The target was thioredoxin from Bacillaceae.

Target sequence: MQQVTKEQLQQSNYFLYIYTPLCGTCNLAKSMLLKMEQMQKQELFLEMNASLHPEFMQTYQIESVPCLLIKKDGELVEKMYAFRDVANIYQHLIMHRPELFSFQ

Starting nanobody, numbered sequentially along the chain: ELQLVESGGGLVQAGGSLTVSCAASGFNFLIYVLGWSRQAPGKERELVAMITPRGGTLYADTVEGRFTISRDNAKNTLYLQMNSLKPEDTAMYYCVALVLRISSRRPDVYVYWGQGTQVTVSG

Here is the predicted structure of the unmutated complex.
Amino acid sequence: MQQVTKEQLQQSNYFLYIYTPLCGTCNLAKSMLLKMEQMQKQELFLEMNASLHPEFMQTYQIESVPCLLIKKDGELVEKMYAFRDVANIYQHLIMHRPELFSFQ
Amino acid sequence: ELQLVESGGGLVQAGGSLTVSCAASGFNFLIYVLGWSRQAPGKERELVAMITPRGGTLYADTVEGRFTISRDNAKNTLYLQMNSLKPEDTAMYYCVALVLRISSRRPDVYVYWGQGTQVTVSG
């Protein structure tokens, strides 16, 4: 999972995992996302340390961490704060971006 | 309507092996992921393993190296081979499917669960 660059934030489509270093639940959430990348055999997620991006947090009204931000076709379509299990996370990703998963 | 039917559960000695299976049937669905979840008495459900249509796999840390998920696409059947079983593996094992239901308004994603099959490891 790679730290997001300014260039990547300009892309029309991404999944952005937002965390802080002192967040216990963030480690569990990240492990789920990494297992999903392993299963799909592709990189799916970018990551952002919220402490280093206060303007981004304010602009997109990120209320807590961990957060998975889903951007589709230039628009924020979901801010996910509940990381229940991999199946639940998958359901949300496939709902917005089914083309990424249909030929795996 | 998608139906998931598990079988193959039972009583097994610690250190033993068991295979559970899940037959998936239905139409008007695109199946994205199949998997196994388990729930021991008094505990929350735990995802055990998942497999994609092309064979990419995921395992919980507690079972990696001991359990193997596989699927037979021709039969729409999912398998979980469980080796080196421990008393801690005692649980109800559920088949789970993530499917896309094609809709004229919006694609909808559903998570389907079977009724489960009991695996009991005595030790």
């Amino acid at each position: 999972m790679q730290q997001v660059t300014k260039e990547q934030l300009q892309q029309s489509n991404y999944f952005l995992y937002i965390y802080t270093p002192l967040c216990g639940t963030c480690n569990l959430a990240k492990s789920m996302l990494l297992k999903m990348e392993q299963m799909q055999k592709q990189e799916l997620f970018l990551e952002m340390n919220a402490s280093l991006h206060p303007e981004f947090m304010q602009t997109y009204q990120i209320e807590s961490v961990p957060c998975l931000l889903i951007k589709k076709d230039g628009e924020l379509v979901e801010k996910m704060y509940a990381f229940r299990d991999v199946a639940n996370i998958y359901q949300h990703l496939i709902m917005h971006r089914p083309e990424l998963f249909s030929f795996q | 309507e998608l139906q998931l039917v598990e079988s193959g559960g039972g009583l097994v000695q610690a250190g033993g092996s068991l295979t559970v299976s899940c037959a998936a049937s239905g139409f008007n669905f695109l199946i994205y992921v199949l998997g196994w979840s388990r729930q021991a008495p008094g505990k929350e459900r735990e995802l055990v393993a998942m497999i994609t249509p092309r064979g990419g796999t995921l395992y919980a840390d507690t079972v990696e190296g001991r359990f193997t998920i596989s699927r037979d696409n021709a039969k729409n059947t999912l398998y979980l081979q469980m080796n080196s079983l421990k008393p801690e593996d005692t649980a109800m094992y559920y088949c789970v499917a993530l499917v896309l239901r094609i809709s004229s308004r919006r694609p909808d994603v559903y998570v389907y669960w079977g009724q489960g099959t009991q695996v009991t490891v005595s030790g």

Every structure and binding outcome described here came from prediction, and none was measured.

Predicted binding strength for the first mutant, Y32G+V111T, was far higher than for the starting nanobody. In CDR1, Tyr32 had rested against the target's Ile94, Phe101 and Ser102, whereas glycine only grazed Ser102 and Phe103. With the ring gone, the binder's Leu30 and Pro53 reached the target's C-terminal tail, and its Ile31 formed a main-chain hydrogen bond with target Gln104, suggesting that tyrosine had been in the way. In CDR3, Thr111 hydrogen-bonded to target Gln91, where valine had simply packed. Neither swap could be credited alone, and both entered the parent sequence, the best design so far.

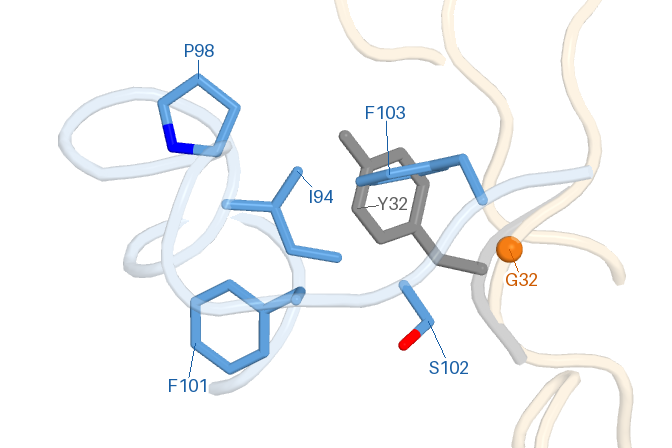
Y32G, with the old side chain in gray, the new residue in orange, and target residues including Ile94, Phe101, Ser102 and Phe103 in blue. Throughout, dashed lines are the polar contacts of just the one model drawn; the text goes by what most predictions agree on, which may be fewer bonds.

L98V, compared with the parent sequence, was predicted to enhance affinity. This CDR3 leucine had lain against Tyr90 and Gln91 on a target helix, and valine settled against Ala87 and Gln91, perhaps because a shorter side chain let the helix sit more comfortably. Framework Glu44 also gained a salt bridge to target Arg84. The swap was kept.

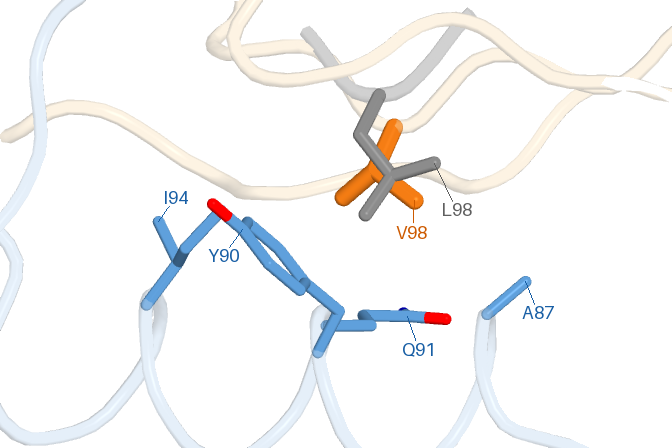
L98V beside target Ala87, Tyr90, Gln91 and Ile94.

With L100R made, the nanobody was expected to bind far worse. Leu100 in CDR3 had packed against Phe103 of the target's tail, while arginine lay against target Pro98 instead. The binder's Leu30 and Ile31 lost their hold on the tail too, so the hydrophobic pairing of leucine and phenylalanine probably helped position that whole segment. Leucine stayed.

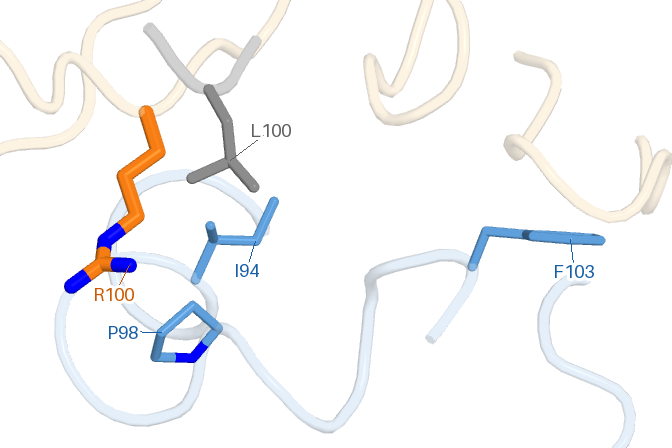
L100R with target Ile94, Pro98 and Phe103.

The computed result for P53Q was much weaker binding. Glutamine at this CDR2 position touched the same target residues as proline, Ser102, Phe103 and Gln104, so the local contacts did not explain the drop. Farther off, the binder's Glu44 lost target Arg84 and its Leu58 lost target Met36. Proline's rigidity may have helped shape the loop, and it was retained.

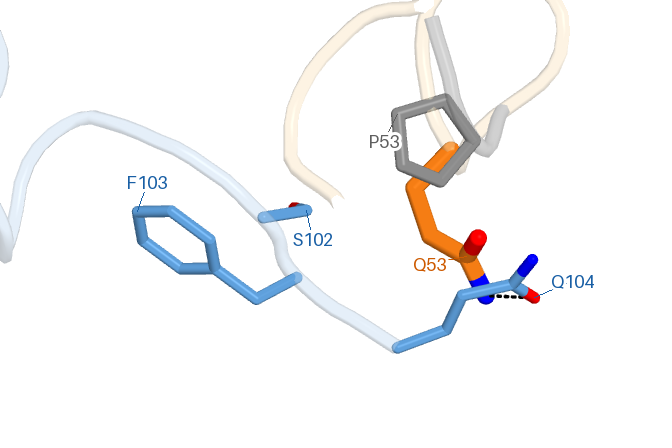
P53Q next to target Ser102, Phe103 and Gln104.

G56Y+Y110H was worth a look, because it severely impaired predicted binding. Gly56 in CDR2 had only brushed target Met39, and tyrosine spread across Gln38, Met39 and Lys41. CDR3 position 110 stayed at the fringe of target Gln91 with either side chain. The binder's Glu44 and Leu58 again lost the same partners, so added contact in one place may have disturbed the fit in others. The swaps were not separated, and both were dropped.

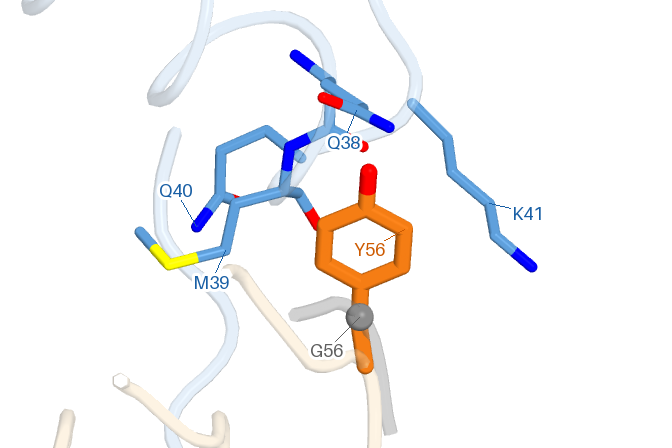
G56Y alongside target Gln38, Met39, Gln40 and Lys41.

L58D was strongly unfavorable for modelled binding. Leu58 in CDR2 had nestled among Met32, Lys35, Met36 and Met39 on one face of a target helix, and the mutant could not be placed on the target reliably. A short, charged carboxylate is costly to bury among methionines, which plausibly outweighed any attraction to the lysine. The parent sequence stood.

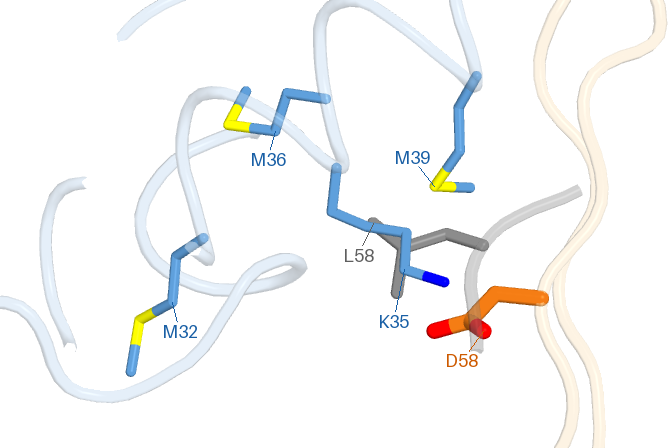
L58D with target Met32, Lys35, Met36 and Met39.

Binding for the T111V mutant seemed stronger in the prediction than for the parent sequence. Restoring valine gave up the hydrogen bond to target Gln91 in exchange for packing against Ala87 and Gln91. The side chains are nearly the same size, so this spot apparently preferred a methyl to a hydroxyl. Valine was carried forward, and the result pointed to Y32G as the source of the first mutant's gain.

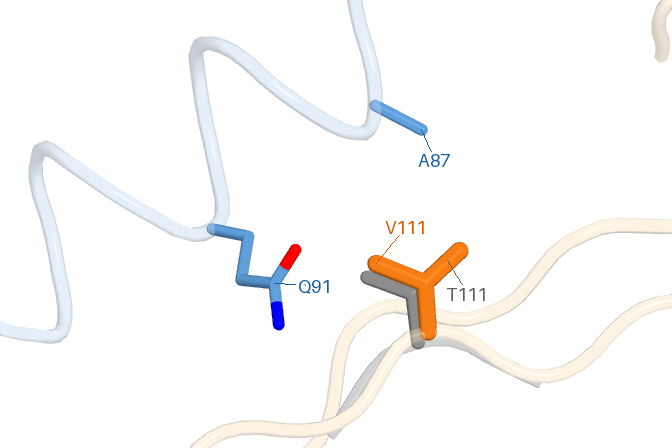
T111V beside target Ala87 and Gln91.

Y110T, set against this new parent sequence, was predicted to leave affinity about the same. Tyrosine and threonine both made only glancing contact with target Gln91, so the aromatic ring seemed to contribute little to the interface. The swap was not adopted from this mutant.

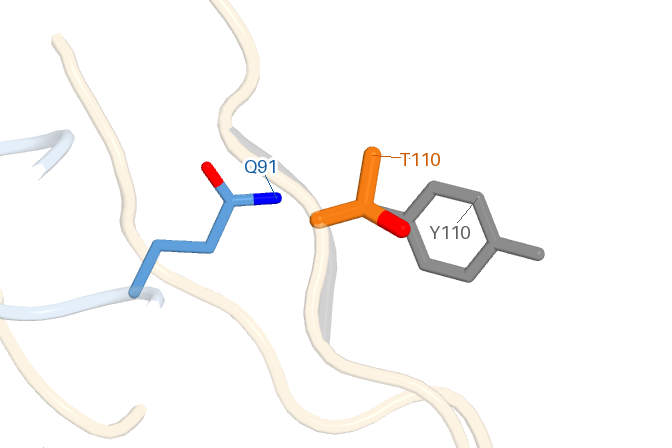
Y110T near target Gln91.

When I31T+V98L was made, the nanobody was expected to bind much more poorly. In the parent sequence, Ile31 made the main-chain hydrogen bond to target Gln104, and Val98 sat against target Ala87, Tyr90 and Gln91. The mutant gave no trustworthy complex and was set aside. Leucine had already ranked below valine at position 98, but the share due to Thr31 remained unknown, since a backbone bond does not require a particular side chain.

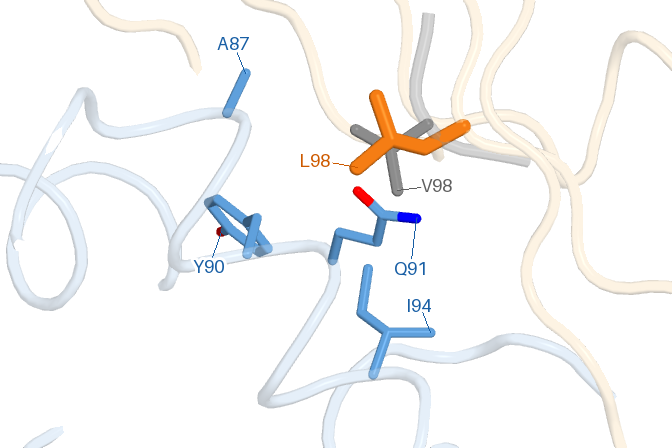
V98L with target Ala87, Tyr90, Gln91 and Ile94.

For T52L+V98H, the computation gave far weaker binding. Thr52 in CDR2 had leaned on target Met39, and Val98 on the helix bearing Tyr90, but the mutant's placement was too uncertain to assign new contacts. Histidine may have been too large and polar for the valine's niche, or leucine may have crowded Met39. Neither was kept.

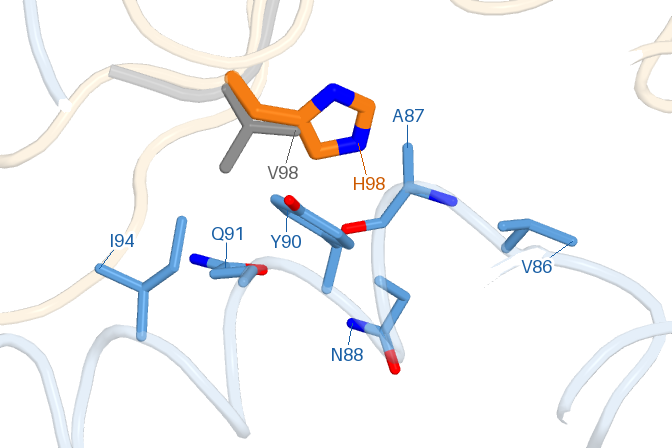
V98H, laid onto the parent sequence's pose, near target Val86, Ala87, Tyr90 and Gln91.

G32M merited a look, as it sharply reduced predicted binding. The binder's Gly32 had lain just within reach of target Ser102 and Phe103, and with methionine no dependable binding mode emerged. Together with the tyrosine result, this suggested that the target's tail needed the space that glycine left open. Glycine remained.

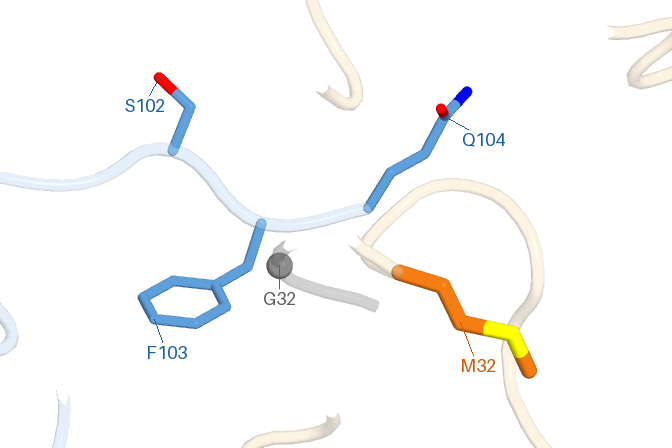
G32M, superimposed on the parent sequence's pose, with target Ser102, Phe103 and Gln104.

G56S+L58F was highly unfavorable for computed binding. Serine, like the glycine before it, hardly engaged the target, skimming Met39 and Lys41. Phenylalanine kept leucine's contacts with target Lys35 and Met39 but lost Met32 and Met36. The binder's Glu44 salt bridge also went, as did the hydrogen bond from its Tyr59 backbone to target Lys35. A flat ring may have fitted the methionine patch poorly, though serine could have contributed, and both swaps were discarded.

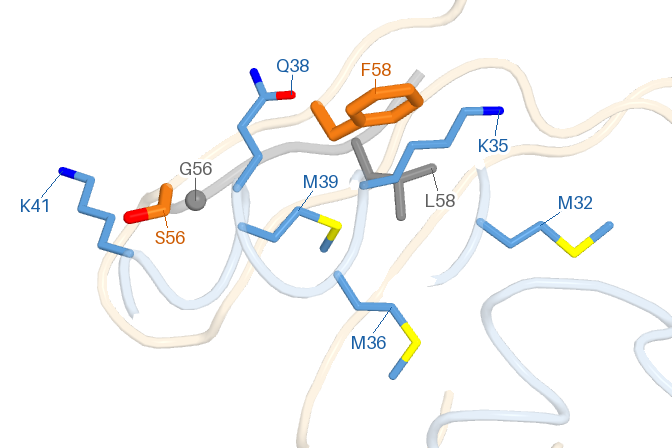
G56S+L58F with target Met32, Lys35, Met36, Met39 and Lys41.

With V109L in place, the nanobody was predicted to bind far less well. Val109 in CDR3 had hydrogen-bonded through its backbone to target Gln91 while packing against Gln91, Ile94 and Met95. The leucine mutant had no convincing docked position. Although just as suited to nonpolar neighbors, leucine is longer and branches farther from the backbone, so it may have been unable to preserve both the packing and the bond. Valine stayed.

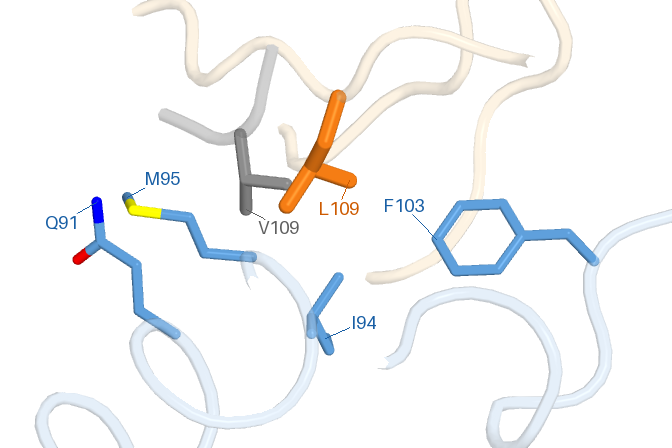
V109L among target Gln91, Ile94, Met95 and Phe103.

Predicted binding strength for R54T seemed roughly level with the parent sequence. Arg54 in CDR2 had rested on target Ser102 without forming a salt bridge, and threonine scarcely reached that residue. The contact was apparently dispensable, and the parent sequence was left unchanged.

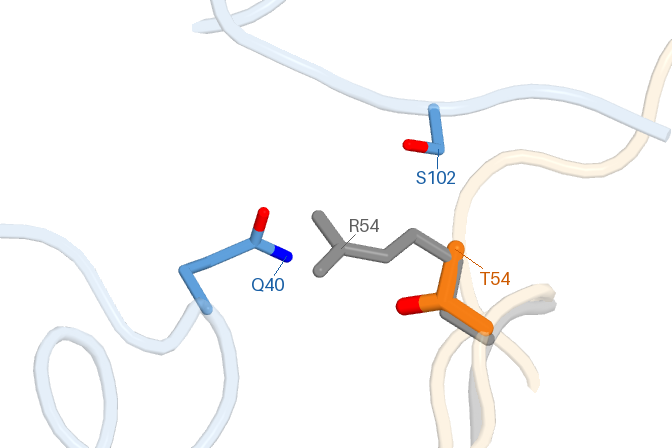
R54T near target Gln40 and Ser102.

P53Q, now compared with the parent sequence carrying Val111, was again predicted to reduce affinity, plainly though less steeply. Both proline and glutamine contacted target Phe103 and Gln104, but the binder's Leu47 lost target Met32 and its Leu58 lost target Met36. Those distant losses were consistent with a role for proline in loop geometry, and it was kept.

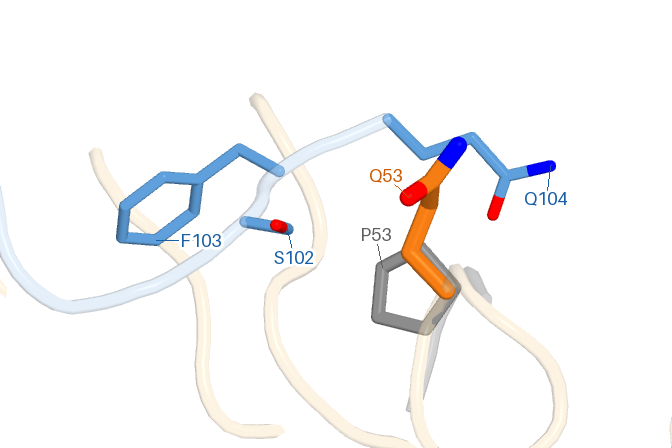
P53Q alongside target Ser102, Phe103 and Gln104.

The computed outcome for T52N+Y110T was tighter binding. Thr52 had only packed against target Met39. Asparagine kept that contact, and added hydrogen bonds to the Met39 backbone and to target Gln40, a natural role for an amide that can both donate and accept. Binder position 110 still only skirted target Gln91. Because Y110T alone had been neutral in the same parent sequence, the gain most likely came from Asn52. Both swaps were carried forward.

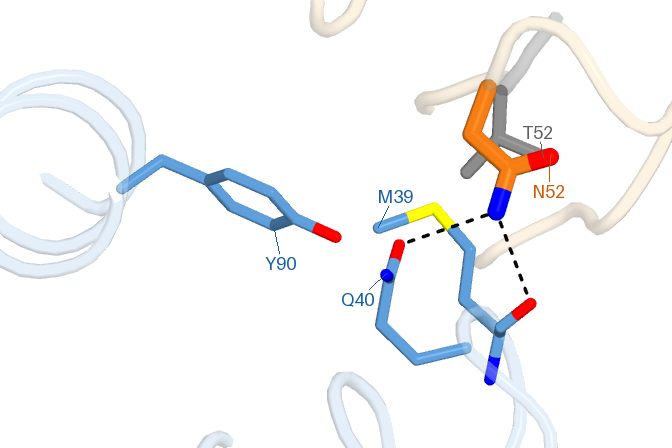
T52N with target Met39, Gln40 and Tyr90.

That mutant was the best of the series. It differed from the start by Y32G+T52N+L98V+Y110T, ranked far above it in predicted binding, and had a confidently modelled interface.

Final sequence: ELQLVESGGGLVQAGGSLTVSCAASGFNFLIGVLGWSRQAPGKERELVAMINPRGGTLYADTVEGRFTISRDNAKNTLYLQMNSLKPEDTAMYYCVAVVLRISSRRPDVTVYWGQGTQVTVSG

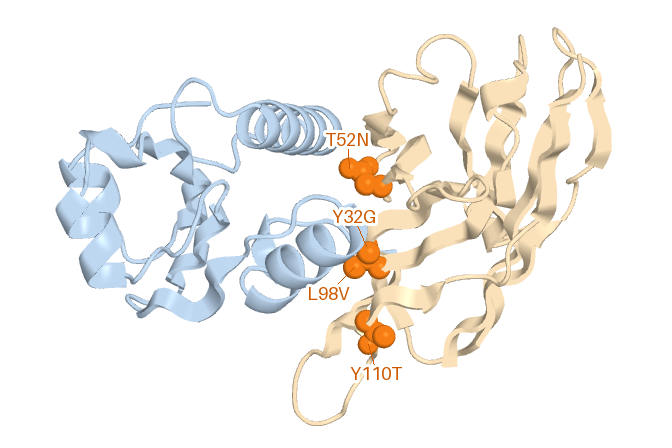
The whole final complex, with the target in pale blue, the binder in pale orange, and side chains that differ from the start as orange spheres.

Taken together, the predictions favored a binder that held both target helices and the tail. Against the methionine-rich helix, they preferred the nonpolar Leu58 on the methionines and the hydrogen-bonding Asn52 at target Met39 and Gln40. Against the helix running through target Ala87, Tyr90 and Gln91, they favored compact hydrophobic side chains, with valine at binder positions 98, 109 and 111. For the tail, they favored open space at Gly32, a rigid Pro53, and Leu100 against target Phe103, with the binder's Ile31 backbone bonded to target Gln104. Framework salt bridges, from Glu44 to target Arg84 and from Asp61 and Glu64 to target Lys35, completed the modelled interface, though those residues were never varied.

The predictions disfavored bulk at binder position 32, charge in place of Leu58 or Leu100, glutamine at 53, and even the modest step from valine to leucine at 98 or 109. Replacing Gly56 also fared badly, though only ever alongside another swap. Positions 54 and 110 each tolerated threonine, and looked like the safest places to vary the binder without changing its predicted affinity.